Researcher: The target is a SnoaL-like domain-containing protein from Oscillospiraceae.

Target sequence: MELGYDSFSSELPEDCLELLFQLGKEKGVDPLASIESEDYFCKLCASYSGPAEGRAAFFQTAIERDFKVMKEAPVWIQGSEWPFYRGKPMMFVGQLDTVVHWDGIASTVSFYVFWDWESGKVQTITQCD

Starting minibinder: SSEEFEFLLKEKKYAKNNLRKMSLQDAKRTAKNTIIQMYVMLASPKFSKEEKAILKEELKEIKAIIREMIAEYEALEELLQ

Modelled complex:
Amino acid sequence: MELGYDSFSSELPEDCLELLFQLGKEKGVDPLASIESEDYFCKLCASYSGPAEGRAAFFQTAIERDFKVMKEAPVWIQGSEWPFYRGKPMMFVGQLDTVVHWDGIASTVSFYVFWDWESGKVQTITQCD
Amino acid sequence: SSEEFEFLLKEKKYAKNNLRKMSLQDAKRTAKNTIIQMYVMLASPKFSKEEKAILKEELKEIKAIIREMIAEYEALEELLQ
């Protein structure tokens, strides 16, 4: 069963994973998108020591603070690939969607530009649907 | 069955052994897909506790390789600044 991830899918407990999927959805953030993402969220989960009812707000605050966007959140066509640099998510700058044709078949190709202000590193993610 | 486990484990080991032959971006995508498949195997009732323990050790190794490749990349970027 898909929910069977919870007991040993990662270092993330089931309840944390479920909450993070919910909270990240609108922003294009997925706790299992990469090792870097999983490591970031494991640390986040471990850092919360308050009552259970405050955990969602804590996670929401961290996601808003750390997964920065310039205008709007990315809309992923192959699932989230939010890049990290030095354990921190990079800032989303913008997305360009285009259509490519071959043999009469149209495919969406999307480019996602991310930036790390401390290092000046720019990273572009390309997805094709 | 133990034959099914051996086959799947061999596939995961093959992916693991090829990570360092890839670019970092390709290695990260390959590792993510492999890890998700291993999470599904760990959740499955098909496999014994002993088989799952073996799989957990392979999972640790895959994660370690990717973490090392990321650290090497970031160290190189720092030197070029």
């Amino acid at each position: 069963m898909e929910l069977g991830y919870d007991s040993f899918s990662s270092e993330l407990p089931e309840d944390c994973l479920e909450l993070l999927f919910q909270l990240g959805k609108e922003k294009g953030v997925d706790p299992l998108a990469s090792i870097e993402s999983e490591d970031y969220f494991c640390k986040l989960c471990a850092s919360y020591s308050g009552p259970a009812e405050g955990r969602a707000a804590f996670f929401q605050t961290a996601i808003e603070r750390d997964f920065k966007v310039m205008k709007e959140a990315p809309v992923w066509i192959q699932g989230s690939e939010w890049p990290f640099y030095r354990g921190k998510p990079m800032m989303f700058v913008g997305q360009l969607d285009t259509v490519v044709h071959w043999d009469g078949i149209a495919s969406t190709v999307s480019f996602y530009v991310f930036w790390d202000w401390e290092s000046g590193k720019v990273q572009t993610i390309t997805q094709c649907d | 069955s133990s034959e099914e486990f051996e086959f799947l484990l061999k596939e995961k080991k093959y992916a693991k052994n090829n990570l360092r032959k890839m670019s970092l971006q390709d290695a990260k995508r390959t590792a993510k897909n492999t890890i998700i498949q291993m999470y599904v195997m760990l959740a499955s009732p098909k496999f014994s506790k002993e088989e799952k323990a073996i799989l957990k050790e392979e999972l640790k190794e895959i994660k370690a390789i990717i973490r090392e490749m990321i650290a090497e990349y970031e160290a190189l970027e720092e030197l070029l600044q």

Modeller: All structures and effects on binding here are a model's predictions, plausible guesses rather than measurements.

Researcher: What does L42->M do in the binder's second helix?

Modeller: Predicted affinity falls sharply. L42 only grazes the target's F8, yet with methionine the model cannot place the binder reliably. So marginal a contact does not explain the drop.

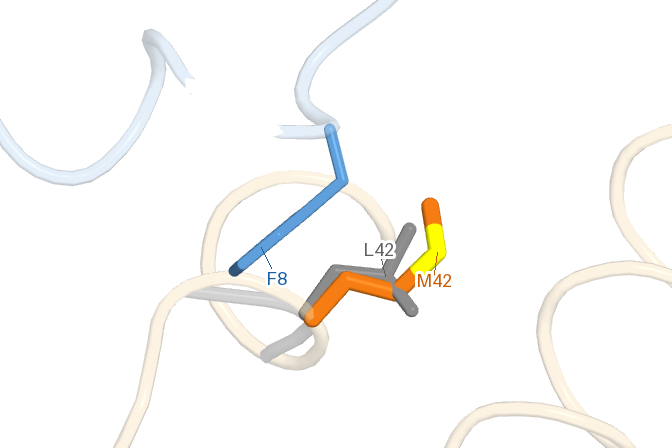
L42->M overlaid on the earlier pose near target F8, with the old side chain gray, the new one orange and target residues blue. Each close-up shows one of several predicted models, with close polar atoms joined by dashes; the description keeps to bonds found in a majority of the models.

Researcher: And V40->L/R67->K, in the second and third helices?

Modeller: The pair is predicted to impair binding severely, leaving no dependable pose. Binder V40 has no stable contact, while R67 lies against target I35 and forms a salt bridge with target D39. Lysine keeps the charge but lacks arginine's broad, flat tip. That may matter, though neither change is isolated.

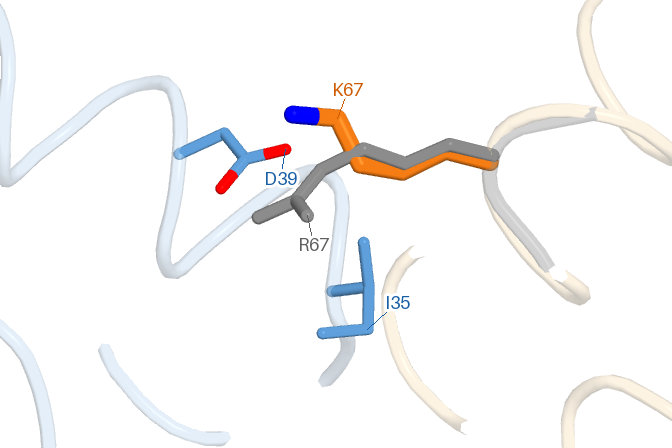
R67->K overlaid on the earlier pose, with target I35 and D39.

Researcher: What about Y39->H/L42->M?

Modeller: The predicted effect is strongly negative, and the binder's position is uncertain. Its Y39 normally rests on target S9, S10 and E38, hydrogen bonding to E38. Histidine is shorter and may not span that patch, but L42->M alone already gives a large drop.

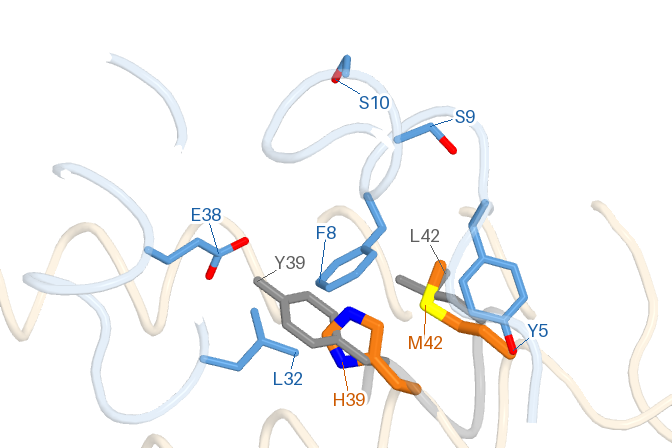
Y39->H/L42->M, with target Y5, F8, S9, S10, L32 and E38.

Researcher: How does Y39->K fare alone?

Modeller: Predicted affinity drops steeply. Lysine forms a salt bridge with target E38, but the packing on target S9 and S10 disappears. The binder shifts, and its I36 leaves target L32. Charge pairing apparently cannot replace tyrosine's combination of ring and hydroxyl.

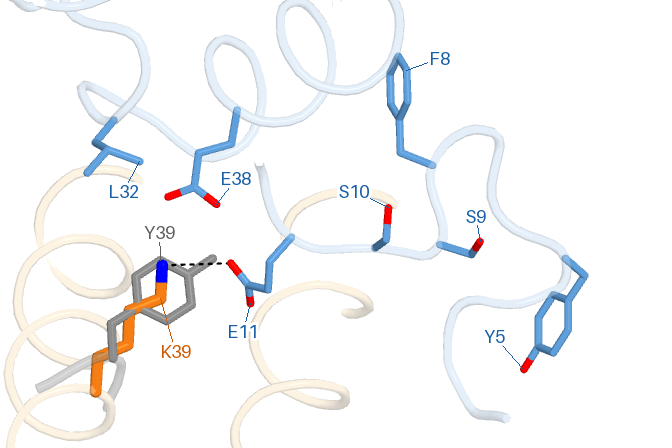
Y39->K, with target Y5, F8, S9, S10, E11, L32 and E38.

Researcher: What happens with I66->L in the third helix?

Modeller: It is predicted to weaken binding greatly. Binder I66 packs against target I35, and with leucine no trustworthy pose emerges. These side chains are equally large and similarly hydrophobic but branch at different carbons, so exact shape probably matters here.

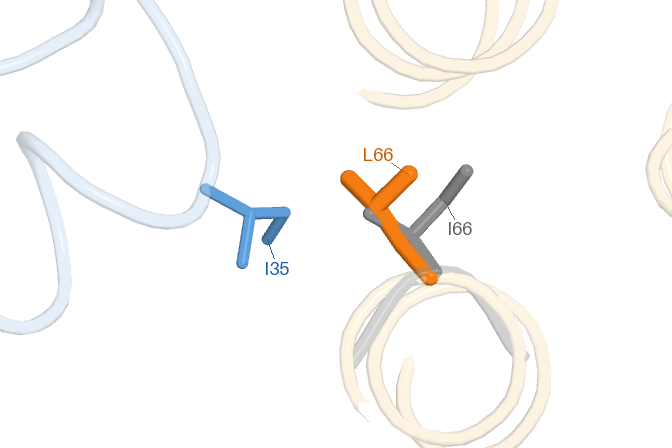
I66->L overlaid on the earlier pose, with target I35.

Researcher: And Y73->M, further along that helix?

Modeller: The predicted effect is heavily negative, with no settled placement. Binder Y73 both leans on target K121 and hydrogen bonds to it. Methionine has neither a flat ring to support the lysine's chain nor a hydroxyl to meet its tip, which may account for the loss.

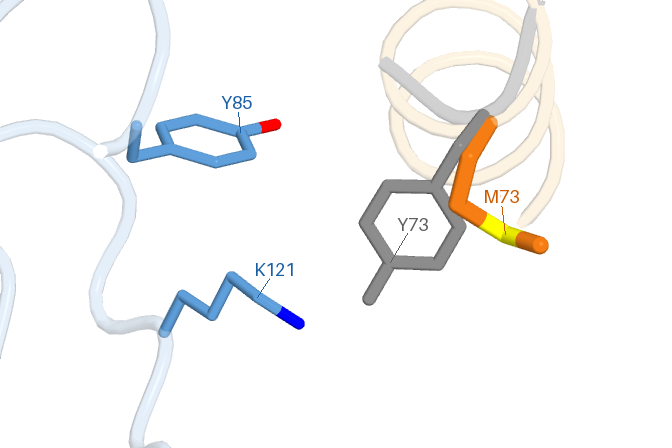
Y73->M overlaid on the earlier pose, with target Y85 and K121.

Researcher: What comes of L42->P/K56->Y?

Modeller: Predicted affinity falls a long way, and the docking is unreliable. Binder L42 just brushes target F8, and K56, in the third helix, has no regular partner. Proline cannot donate a backbone hydrogen bond and may distort the second helix, although the tyrosine could also contribute.

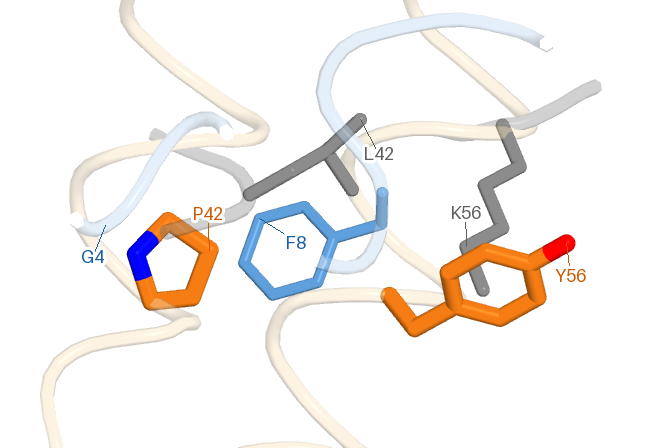
L42->P/K56->Y overlaid on the earlier pose, with target G4 and F8.

Researcher: What about K12->V/L42->M, which involves the first helix?

Modeller: Predicted affinity rises, and this variant becomes the running best. Binder position 12 has no consistent target contact before or after. M42 grazes target S9 in place of F8, and binder Q25 gains a hydrogen bond to target E81. Since L42->M alone fares poorly, the valine matters in this combination, but the contacts do not show how, or whether it would help alone.

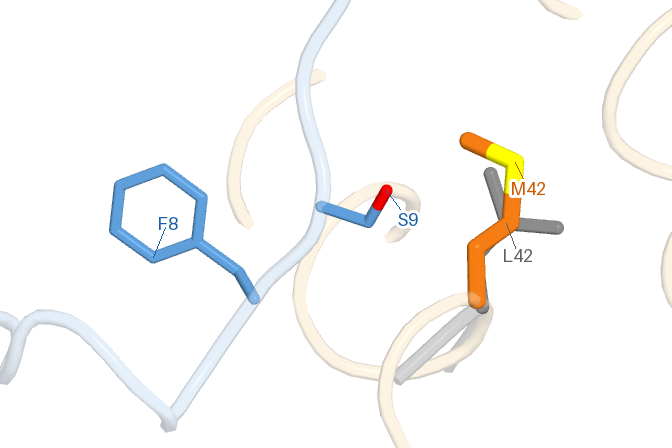
L42->M, with target F8 and S9.

Researcher: With those carried forward, what does R29->K/Y39->W do in the second helix?

Modeller: It is predicted to impair binding badly. K29 keeps the salt bridge with target E81 but loses arginine's packing there and its hydrogen bond to the backbone of target T126. Bulkier W39 lies on target G4 and Y5, abandoning tyrosine's site on F8, S9, S10 and E38. The binder shifts and its I36 loses target L32. Either change could be responsible.

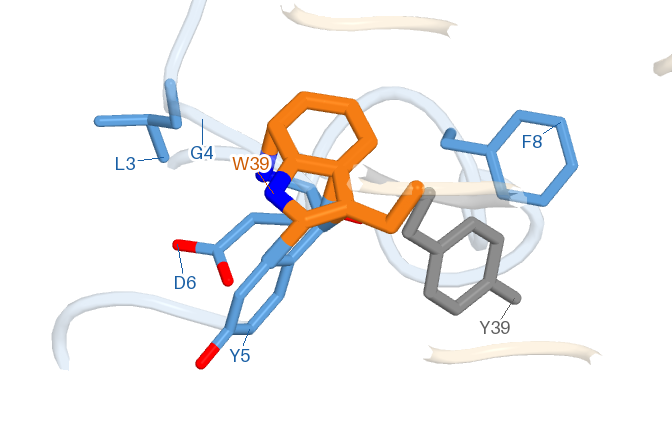
Y39->W with the old binder overlaid on the new pose, beside target L3, G4, Y5, D6 and F8.

Researcher: And K32->N in the same helix?

Modeller: The predicted effect is negative. Binder K32 packs on target A33, whereas asparagine hydrogen bonds to that residue's backbone and touches target S34. Binder E77 gains a hydrogen bond to target Y85, but binder Q25 and I36 lose target E81 and L32 respectively. Lysine's longer chain may seat the helix better.

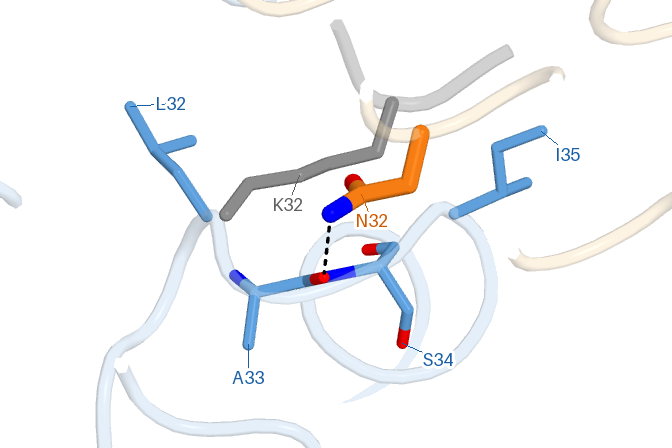
K32->N, with target L32, A33, S34 and I35.

Researcher: How about Y39->F/K63->Y?

Modeller: Predicted affinity plunges, and no convincing pose remains. Binder K63, in the third helix, forms salt bridges with target E11 and E38 and packs on target I35. Tyrosine there lacks the charge, while F39 lacks the hydroxyl that reaches E38. Stripping this acidic patch of partners is a plausible cause, though the changes cannot be separated.

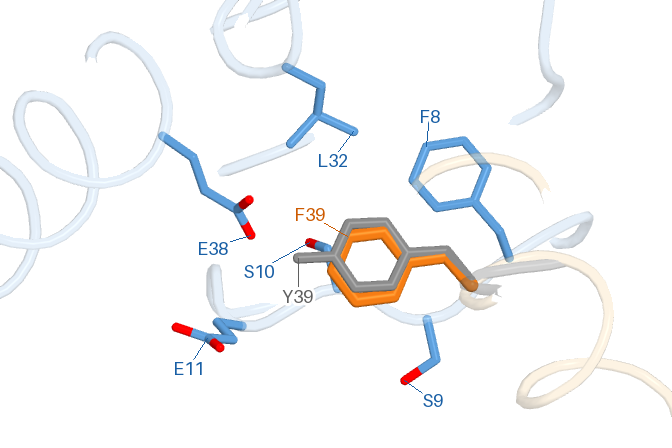
Y39->F overlaid on the earlier pose, with target F8, S9, S10, E11, L32 and E38.

Researcher: What does Y39->K do on the current running best?

Modeller: Again the predicted effect is strongly negative. This time lysine lies along target Y5, F8 and S9, with no link to E38. The binder moves, gaining contacts with target F8 and S80 while its I36 leaves target L32. Tyrosine seems to hold the helix in register.

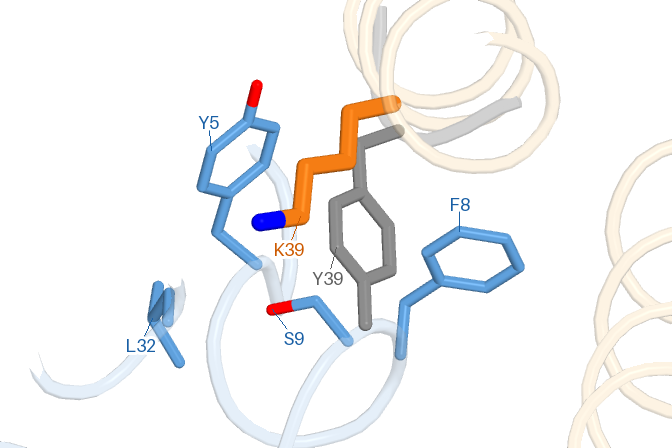
Y39->K with the old binder overlaid on the new pose, beside target Y5, F8, S9 and L32.

Researcher: And L59->G in the third helix?

Modeller: It is predicted to impair binding greatly. Neither residue has a lasting target contact, yet the pose moves: binder Q25, I35 and I36 lose target E81, I35 and L32 respectively. Glycine favors helices poorly and removes hydrophobic bulk, so the binder's own structure may be less well supported.

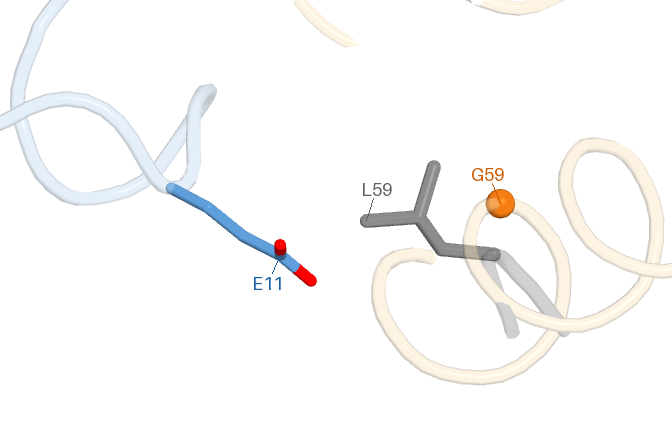
L59->G, with target E11.

Researcher: And T30->F in the second helix?

Modeller: Predicted affinity goes up, making this the running best. Neither threonine nor phenylalanine contacts the target consistently, so the interface offers no direct explanation. The ring might improve packing within the binder, and dropping a beta-branched residue might steady the helix, but both ideas are conjecture.

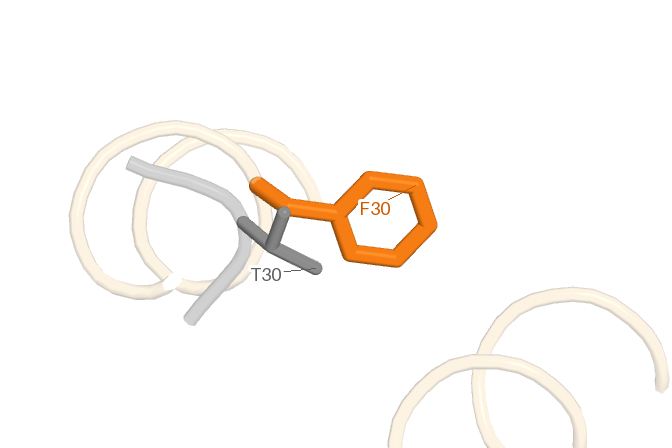
T30->F, with no target residue near enough to be drawn.

Researcher: Keeping F30, what does R29->N/R67->S do?

Modeller: The predicted effect is severely negative, and the model finds no reliable arrangement. Binder R29 engages target E81 and the T126 backbone, while R67 engages target D39 and I35. Short, neutral replacements cannot form salt bridges and have less reach. That probably explains the drop, though each arginine's share is unknown.

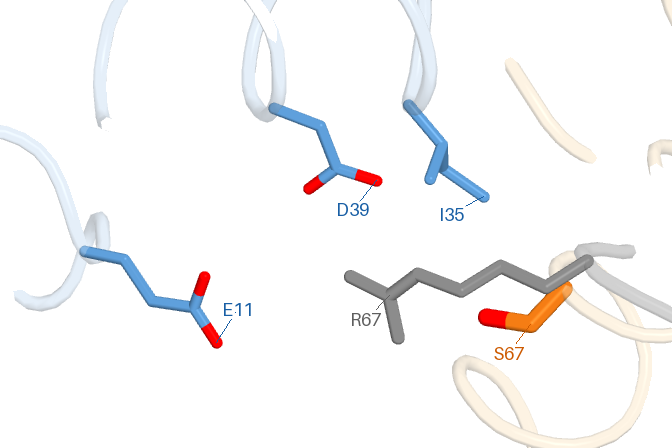
R67->S overlaid on the earlier pose, with target E11, I35 and D39.

Researcher: What about Y73->F/E74->M in the third helix?

Modeller: Predicted affinity falls. F73 loses tyrosine's hydrogen bond and packing with target K121. M74 still rests on target Y85 and R86 and removes a negative charge near target E36, but gives up glutamate's hydrogen bond to the R86 backbone. The lost polar contacts may outweigh any relief from repulsion, with neither change singled out.

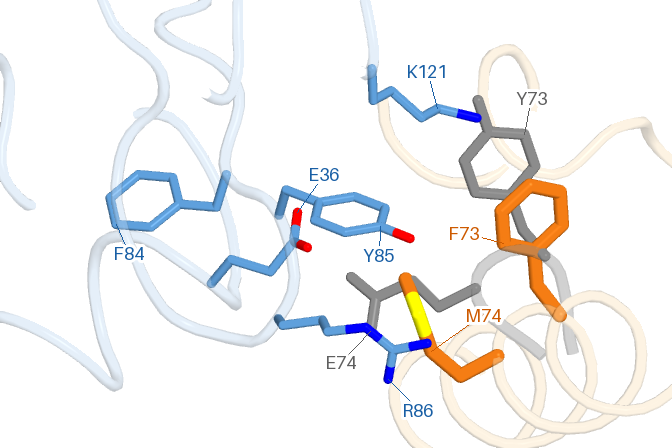
Y73->F/E74->M, with target E36, F84, Y85, R86 and K121.

Researcher: And K32->Y/Y39->T?

Modeller: Together they are predicted to impair binding sharply. Y32 keeps the packing on target A33. Small T39 hydrogen bonds to target S9 but gives up tyrosine's spread over target F8, S9, S10, L32 and E38. The binder shifts, its I36 leaving target L32 and its Y73 losing the hydrogen bond to target K121. This fits the other results at position 39, though Y32 may contribute.

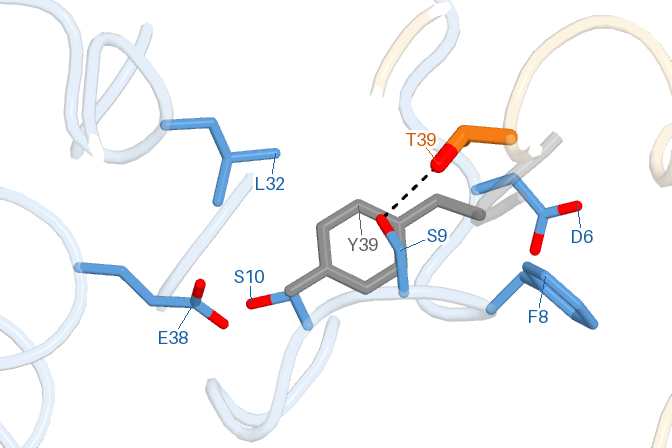
Y39->T, with target D6, F8, S9, S10, L32 and E38.

Researcher: What does Q81->R do at the binder's C-terminus?

Modeller: Predicted affinity is essentially unchanged. Glutamine just skims target S119. Arginine packs against it but brings a positive charge near target R86, and binder R29 loses its packing on target E81. These effects may cancel or simply be minor. The running best keeps glutamine.

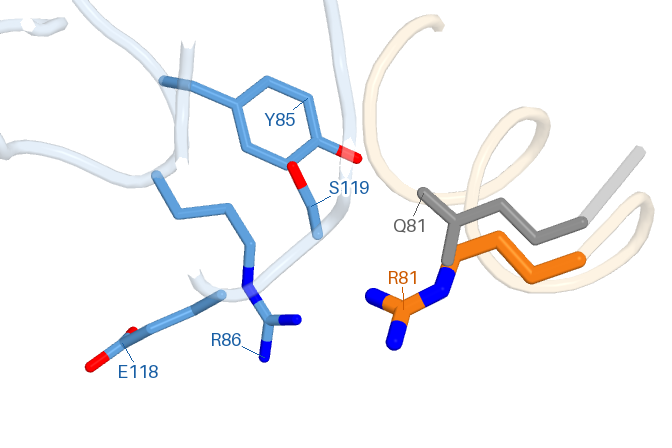
Q81->R, with target Y85, R86, E118 and S119.

Researcher: And the opposite charge, Q81->E?

Modeller: The predicted effect is neutral, so the running best stands. The new glutamate forms a salt bridge with target R86, and binder E77 gains packing on target K121. With neither charge making a difference, this chain end is probably too mobile or exposed to contribute much.

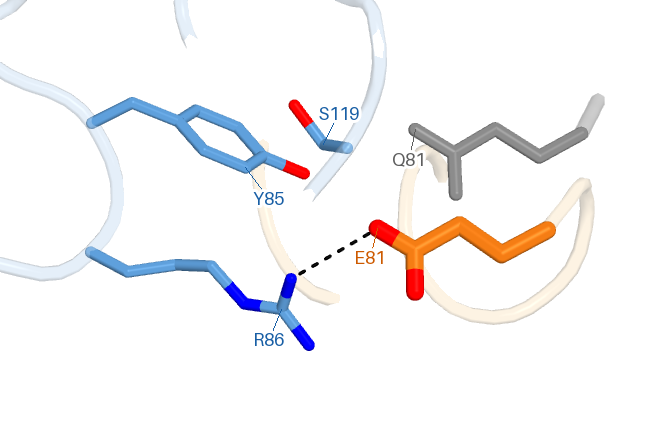
Q81->E, with target Y85, R86 and S119.

Researcher: Which design is best overall?

Modeller: The one carrying K12->V/T30->F/L42->M, which is predicted to bind far better than the start, with a confidently modelled interface.

Final sequence: SSEEFEFLLKEVKYAKNNLRKMSLQDAKRFAKNTIIQMYVMMASPKFSKEEKAILKEELKEIKAIIREMIAEYEALEELLQ

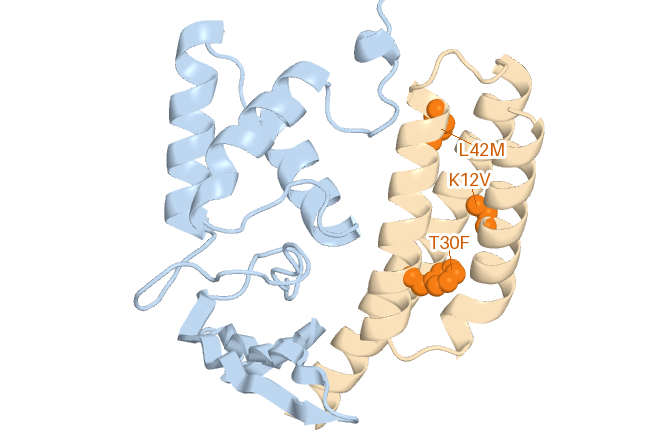
The final complex, with the target pale blue, the binder pale orange and side chains that differ from the start as orange spheres.

Researcher: What does this target want from a binder?

Modeller: The predictions favor hydrophobic packing surrounded by matched charges on the second and third helices. Binder I35 and I66 meet target I35, and binder I36 meets target L32. Shape appears to count, since even leucine at 66 is disfavored. Position 39 favors tyrosine, with its ring on the target's F8 to S10 loop and its hydroxyl at E38. Position 73 favors tyrosine against target K121, and 32 favors lysine over asparagine against target A33.

Long, positive side chains face the target's acids: binder K28 pairs with E36, R29 with E81, K63 with E11 and E38, and R67 with D39. Binder E74 and E78 meet target R86. Support for these comes from modelled contacts and combined changes, so their individual worth is uncertain.

The predictions argue against replacing the interface tyrosines, trimming the basic side chains, or putting glycine or proline into these helices, and charge at binder position 81 offers little. They favor V12 together with M42, and F30, so positions with little or no target contact deserve attention too.